The target was a Crp/Fnr family transcriptional regulator from a Flavobacteriaceae bacterium.

Target sequence: MPDYYEENFEFLKSFHPLSRKNYDKLFSIAEFKEFKANERLVNFGDIPQNLYLINKGVTRGYFISESEKELTKTLFTPIDFFASFTALIENQPSGFAFETLTDCHIYEIDHKAFAKLCQSNFEILKFYSRFLEFLFKVGELNHIEVASLDAKQRYLKLRQRIPEIDNLIPQYQIASYLNITPVQLSRIRAKLY

Starting nanobody (both chains numbered sequentially): QVQLQESGGGLVQPGGSLRLSCTASESNVNIRLAGWYRQISGKERELVARILSRGDLTDYSDSVKGRFTITRDNTKNTVYLQMNSLKRGDTAVYYCNALIVFKGKLQLIWGQGTQVTVSS

Co-folded model of the target and the binder:
């Protein structure tokens, strides 16, 4: 059984100082799972219950546009937290689906249990506050990127973030993330290679 | 079997500067989080600086804030610590660590350390 105890501790400490005792409380409400490629973590319309932490593989979050086109919002790789956050927080059906694109190692974290820890533990609550600031910053940067960069520039930034992405997932999944066709991606790649 | 190699340590006068480097041994490593820690003689290892690759989120200990800068170069799989305005109290063994993805798997690795001595 893979064990990412020390890795995840180091990652969580990057947001806020966290004692090993309080980390153990967080670790105790997390459930390790192995997924094969193409498994759903969250379906459209589900009322989500979990936060997720990926330690191996690639997962996508996507939605269906009004034109019935799948639009990949985010690709998640080690080490990322993800969830259908708005739906999770508001206890509402998810407008997003999340599915694995490769074999994955993922911790599932029960949101209600996490919320209880925050209510009773200031260090954990402070950690969550700093994590939310990080999510806001990343979201703001991503919004600027989408608004100001063309597909080639976004592809290059994706490769900087996930250097082996072209070898990890099919090209049509990369094209979906970039909001272009596979033919358009092929043309971009041809000019770079 | 990825290893981290620190370099750039040495002897420097107070007020001087040094640049530490920490490079991963494999070319297809993705560094997701990197940090510099130091162990001052007689004390426990302490955080100096760290950088989370996503968003380039940095964190510095109060004792080095404004004097040290952590940066990364993804093309070289290298993390740097620029140390300016060095003081005698900065004398320590400096260690890097990294949370890396190699062959799709997350791993935490540590360097062997490099000595920094601030002395006139």
């Amino acid at each position: 059984m893979p064990d990412y105890y020390e890795e995840n501790f180091e990652f969580l400490k990057s947001f806020h100082p966290l004692s090993r005792k309080n980390y153990d409380k967080l670790f105790s409400i997390a459930e390790f799972k192995e997924f094969k490629a193409n498994e759903r973590l969250v379906n459209f319309g589900d009322i989500p219950q979990n936060l997720y932490l990926i330690n191996k593989g690639v997962t996508r979050g996507y939605f269906i546009s009004e034109s019935e086109k799948e639009l990949t919002k985010t690709l998640f790789t080690p080490i990322d937290f993800f969830a259908s956050f708005t739906a999770l927080i508001e206890n509402q059906p998810s407008g997003f689906a999340f599915e694995t694109l490769t074999d994955c190692h993922i911790y599932e974290i029960d949101h209600k249990a996490f919320a209880k820890l925050c209510q009773s533990n200031f260090e954990i609550l402070k950690f969550y506050s700093r994590f939310l600031e990080f999510l806001f910053k990343v979201g703001e940067l991503n919004h600027i990127e989408v608004a100001s960069l063309d597909a080639k520039q976004r592809y290059l930034k994706l490769r900087q973030r996930i250097p082996e992405i072209d070898n990890l997932i099919p090209q049509y999944q990369i094209a979906s993330y970039l909001n272009i066709t596979p033919v358009q991606l092929s043309r971009i790649r041809a000019k770079l290679y | 079997q990825v290893q981290l190699q620190e370099s750039g340590g040495g002897l420097v006068q107070p007020g001087g500067s040094l640049r530490l480097s920490c490079t991963a041994s494999e070319s297809n490593v993705n560094i997701r989080l990197a940090g510099w820690y130091r162990q001052i003689s007689g004390k426990e290892r302490e955080l100096v600086a760290r950088i989370l690759s996503r968003g380039d989120l940095t964190d510095y200990s109060d004792s080095v804030k404004g004097r040290f800068t952590i940066t990364r170069d993804n093309t070289k799989n290298t993390v740097y610590l620029q140390m300016n305005s060095l003081k005698r109290g900065d004398t320590a063994v400096y260690y890097c660590n990294a949370l890396i993805v190699f062959k799709g798997k997350l791993q935490l690795i540590w360097g062997q350390g490099t000595q920094v001595t601030v002395s006139s």

All structures, and all judgments of whether a change strengthened, weakened or preserved binding, were computed rather than measured.

With Q to S at position 107 in place, predicted binding was about the same as for the starting design. This CDR3 residue only grazed the target's E7, whether glutamine or serine, which suggested that its side chain contributed little. Elsewhere, the binder's R32 traded a hydrogen bond to target T77 for a salt bridge with D80, and binder K105 moved off target Y4. The starting design remained the current lead.

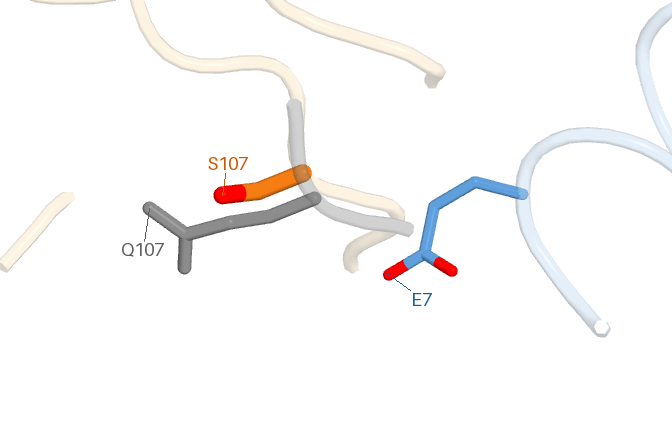
Q to S at position 107 beside target E7, with the old side chain in gray, the new one in orange and the target in blue. These views use one predicted model apiece and draw its polar contacts as dashes; the discussion ignores those that don't recur across predictions.

The next mutant combined N to L at position 97 with L to W at position 106, both in CDR3. Relative to the current lead, its predicted affinity was sharply lowered. No reliable bound structure emerged, so only the old contacts offered clues. N97 had hydrogen-bonded to the target's E10, which a leucine side chain cannot do. L106 had nestled among the target's Y4, E7, N55, P78 and I79, with a backbone hydrogen bond to N55, and tryptophan may have been too bulky there. Either change could have been responsible, and neither was kept.

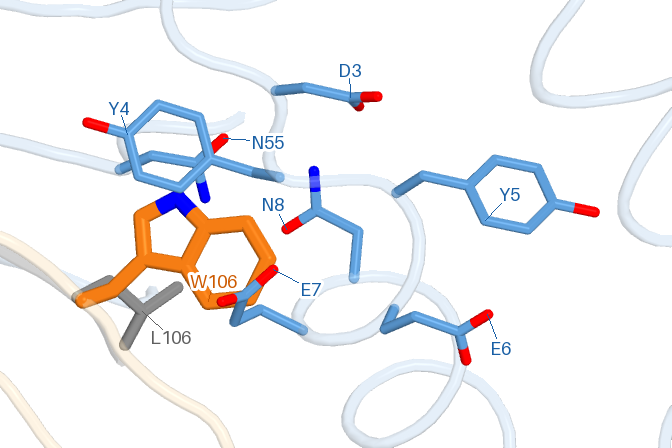
L to W at position 106, laid onto the earlier design's pose, with target residues D3 through N8 and N55.

When R to K at position 32 was engineered into CDR1, the target was predicted to find the binder a tighter partner. Arginine had lain against the target's P78 and I79, hydrogen-bonding to T77 and to the backbone of P78. Lysine kept the positive charge, the packing and the bond to P78, but lacked the bond to T77 in this model. Binder N28, K105 and L106 also lost contacts with target E164, Y4 and N55, respectively. The slimmer side chain may have fitted this loop more easily, but the contacts did not explain the gain. This mutant became the current lead.

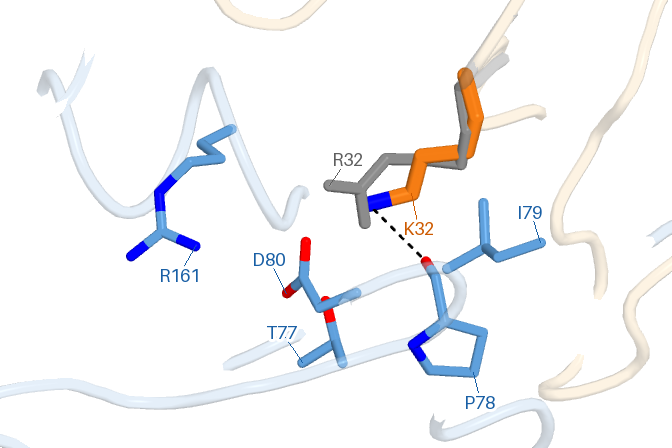
R to K at position 32, with target T77, P78, I79, D80 and R161.

Grafting R to I at position 54 and Q to T at position 107 onto the current lead loosened its predicted grip. In CDR2, R54 had formed a salt bridge with the target's D80 and rested against F134, V138 and R161, despite sharing the charge of R161. Isoleucine, shorter and uncharged, merely brushed F134, V138 and L141. T107 stayed as marginal to target E7 as glutamine had been. Since serine had been tolerated at 107, position 54 was the likelier cause, though it was not tested alone. New contacts along CDR3 did not compensate, and both changes were dropped.

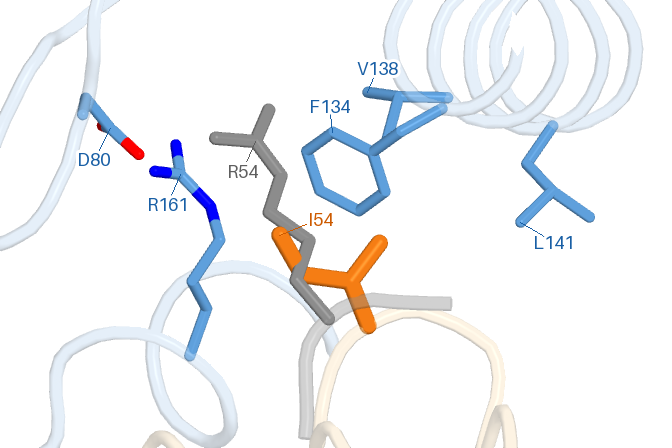
R to I at position 54, with target D80, F134, V138, L141 and R161.

With L to H at position 108, binding was predicted to be weaker than for the current lead. This CDR3 leucine had leaned on E6 and E10 in an acidic helix of the target, whereas histidine lay against E7 and E10. The binder also lost the hydrogen bond from N97 to target E10 and the contact between L99 and target I79. The more polar, rigid ring probably disturbed its neighbors, and leucine was retained.

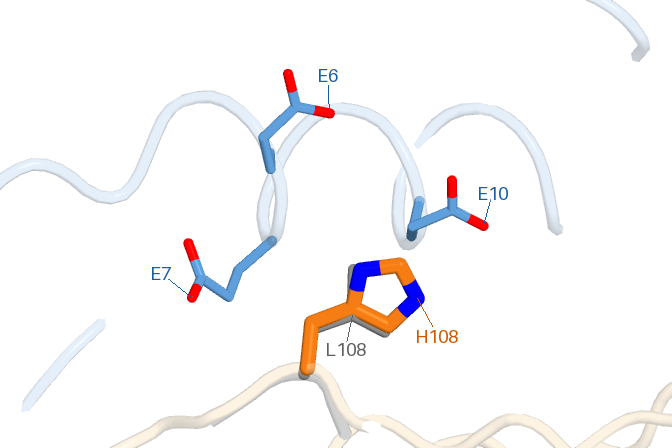
L to H at position 108, with target E6, E7 and E10.

Another CDR3 mutant paired L to I at position 99 with G to D at position 104. Its predicted affinity was raised relative to the current lead. Isoleucine preserved leucine's contacts with the target's E7, F11 and I79 and added E10. Glycine had scarcely reached the target's K56, while aspartate settled against it, placing a negative charge by a positive one, although this model showed no salt bridge. The backbone of binder L108 gained a hydrogen bond to target E7, and binder R54 eased away from target R161. Closer packing and complementary charge were both plausible reasons, but their effects could not be separated. Both changes joined K32 in the current lead.

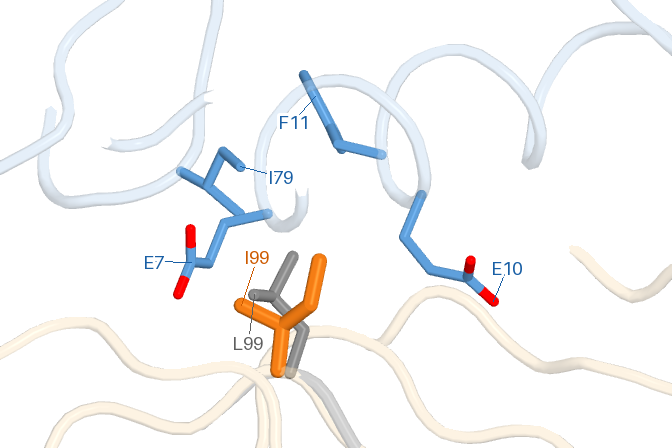
L to I at position 99, with target E7, E10, F11 and I79.

Once K to R at position 103 was introduced, the target was expected to find the binder an essentially unchanged partner. Neither side chain at this CDR3 position made lasting contact with the target, so swapping one positive residue for another presumably had little to act on. Binder R54 sat more closely against target D80, with no evident benefit. The current lead kept K103.

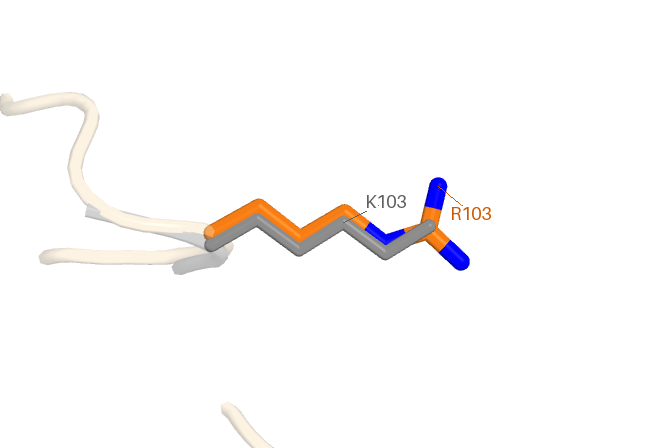
K to R at position 103, with no target residue near enough to be drawn.

Adding L to Q at position 52 and L to G at position 106 weakened the current lead's modelled hold on the target. L52, in CDR2, had sat against an aromatic patch formed by the target's F11, F15 and F134. Glutamine stayed on F134 and hydrogen-bonded to the backbone of S14, but gave up F11 and F15. Glycine at 106 left only faint contacts where leucine had packed against target Y4, E7, N55 and I79. Binder R54 also lost its salt bridge with target D80. The new polar contacts apparently could not make up for these losses, and the pair was set aside.

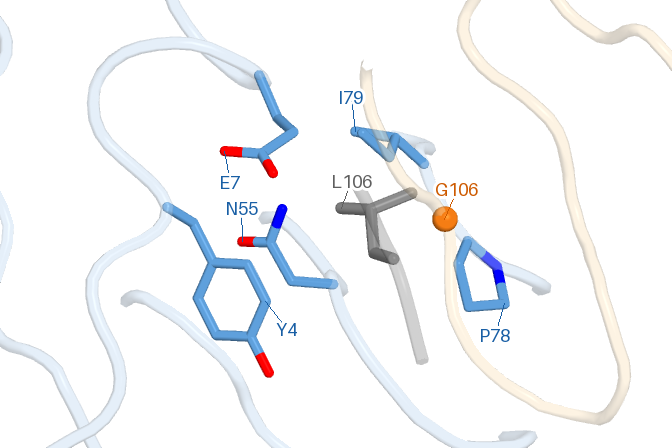
L to G at position 106, with target Y4, E7, N55, P78 and I79.

With D to Y at position 59, computed binding stayed about level with the current lead. Aspartate at this CDR2 position had just skimmed the target's K13, and tyrosine just skimmed S14. Nearby contacts were reshuffled: binder L33 moved from target E10 and S14 to F11, while binder Y37 and R50 gained contacts with E10. The position seemed too peripheral for a large ring to add much, and the change was not adopted.

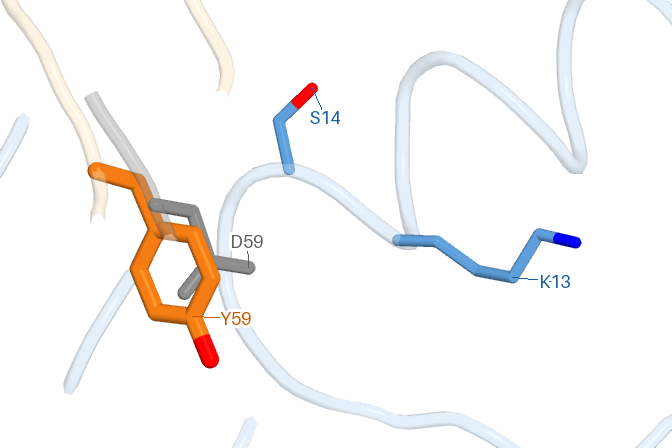
D to Y at position 59, with target K13 and S14.

K to H at position 32 was then tried with R to Y at position 54. Predicted affinity fell far below that of the current lead. Histidine still lay against the target's P78 and I79 and hydrogen-bonded to their backbone, but lacked the bond to T77 that lysine made in the current lead. Tyrosine touched target V138 and R161, losing the salt bridge with D80 and the packing against F134. Together the changes replaced flexible, positive side chains near D80 with largely neutral rings, which may have accounted for the drop. A new salt bridge between binder D104 and target K56 did not offset it, and neither change was carried forward.

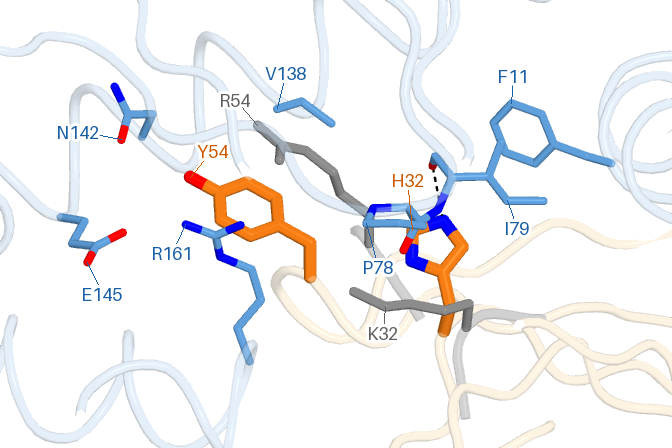
R to Y at position 54 and K to H at position 32, with target residues including P78, I79, V138 and R161.

When L to F at position 52 and L to Q at position 106 were built in, the target was predicted to find the binder a much looser partner. The complex could not be modelled with confidence. Phenylalanine might have crowded the target's F11, F15 and F134, where leucine had fitted, and glutamine put a polar group where leucine had met target Y4 and I79. These remained guesses, and the current lead kept both leucines.

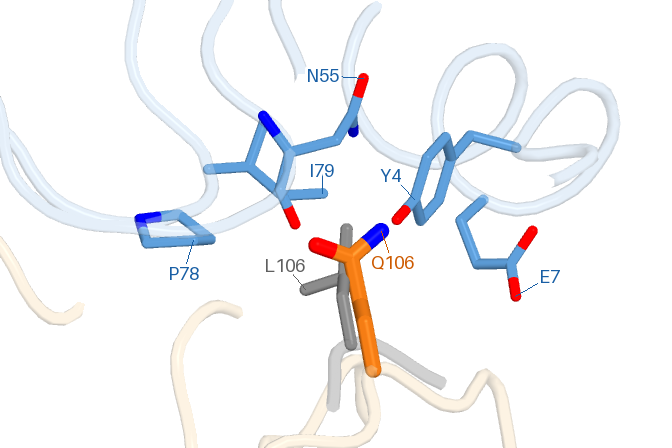
L to Q at position 106, with target Y4, E7, N55, P78 and I79.

Grafting on N to R at position 30 and V to T at position 101 reduced the predicted grip. N30, in CDR1, had hydrogen-bonded to the backbone of the target's R161 and rested on P163. Arginine instead lay along I162 and formed a salt bridge with E164. Binder K32 shifted too, exchanging its bonds to target T77 and P78 for bonds to I79 and D80. Position 101 in CDR3 hardly met target P78 with either side chain. The longer arginine may have displaced CDR1, though its effect was not isolated. The current lead stood.

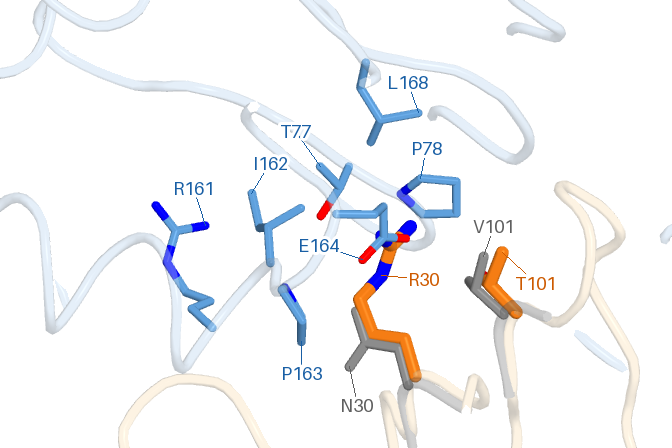
N to R at position 30 and V to T at position 101, with target T77, P78 and R161 through E164.

With D to Y at position 56 and L to S at position 106, predicted binding was weaker than for the current lead. In CDR2, aspartate had been at the fringe of the target's K137, and tyrosine reached L141. Serine hydrogen-bonded to target E7 and N55 but surrendered leucine's packing, including that with Y4 and I79. Binder K32, N97 and L108 lost hydrogen bonds to target T77, E10 and E7, respectively. As in the earlier mutants at 106, leucine seemed hard to replace, although the tyrosine could have contributed. Both changes were discarded.

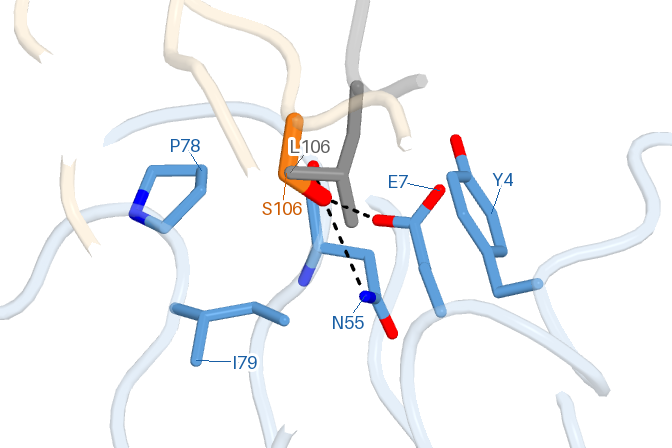
L to S at position 106, with target Y4, E7, N55, P78 and I79.

L to R at position 57, in CDR2, was tested alone. Predicted affinity was neither raised nor lowered appreciably. Leucine had touched the target's F15. Arginine kept that contact, reached F134 and hydrogen-bonded to the backbone of S14 and F15. Its long carbon chain probably stood in for leucine, while the cost of drawing a charged group out of water may have cancelled the new bonds. The current lead kept L57.

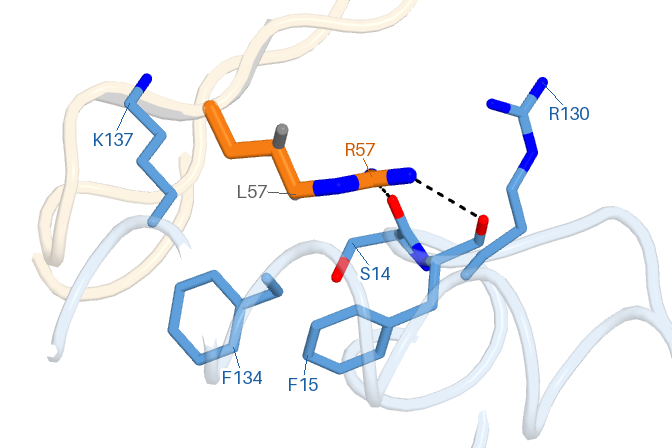
L to R at position 57, with target S14, F15, R130, F134 and K137.

With R to G at position 54 and I to R at position 99 engineered in, the target was expected to find the binder a far looser partner. No dependable bound arrangement was obtained. Glycine removed the side chain that had paired with the target's D80 and covered F134 and V138. Arginine at 99 might have suited the charges of target E7 and E10, but it also brought length and charge to a spot beside the hydrophobic F11 and I79. Either change could have disrupted the interface, and neither was kept.

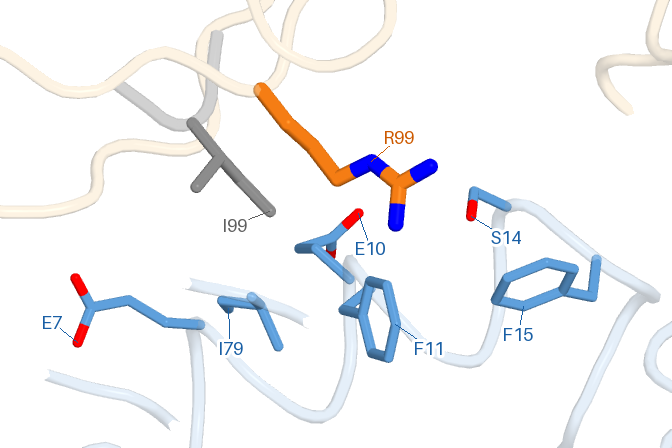
I to R at position 99, with target E7, E10, F11, S14, F15 and I79.

The best design overall carried R to K at position 32, L to I at position 99 and G to D at position 104. It was predicted to bind far better than the starting nanobody, with a confidently modelled interface.

Final sequence: QVQLQESGGGLVQPGGSLRLSCTASESNVNIKLAGWYRQISGKERELVARILSRGDLTDYSDSVKGRFTITRDNTKNTVYLQMNSLKRGDTAVYYCNAIIVFKDKLQLIWGQGTQVTVSS

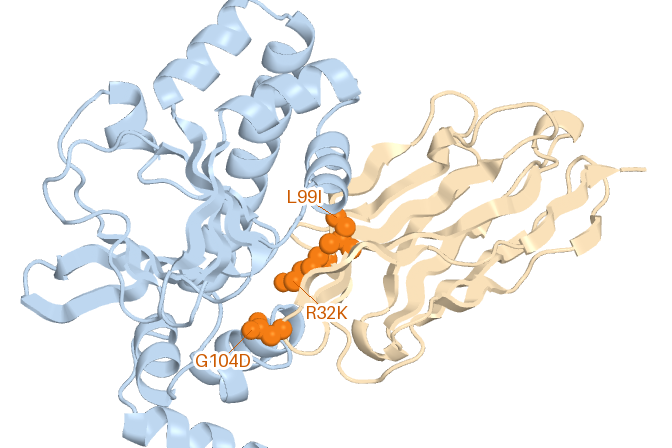
The final complex, with the target in pale blue, the binder in pale orange and the side chains that differ from the start as orange spheres.

Against this target, the predictions favored medium-sized aliphatic side chains at the main packing sites: binder L52 against target F11, F15 and F134, I99 against F11 and I79, L106 against Y4, N55 and I79, and L108 along the acidic helix. They favored flexible positive residues near the target's 77–80 stretch, with binder K32 at T77 and P78 and R54 paired with D80. The preferred design also had small polar residues at the binder's 30, 97 and 104, with N30 bonding to the backbone of target R161, N97 joining Y37 and R50 around target E10, and D104 beside target K56. Binder positions 57, 59, 103 and 107 each tolerated a substitution without predicted gain.

The predictions disfavored histidine at 108, and every mutant that replaced L52, R54 or L106 or put a ring at 32 or a charge at 99. Apart from 108, those changes always came in pairs, so the evidence for each position was indirect. Extra hydrogen bonds and salt bridges did not improve predicted binding when they came at the expense of the established contacts.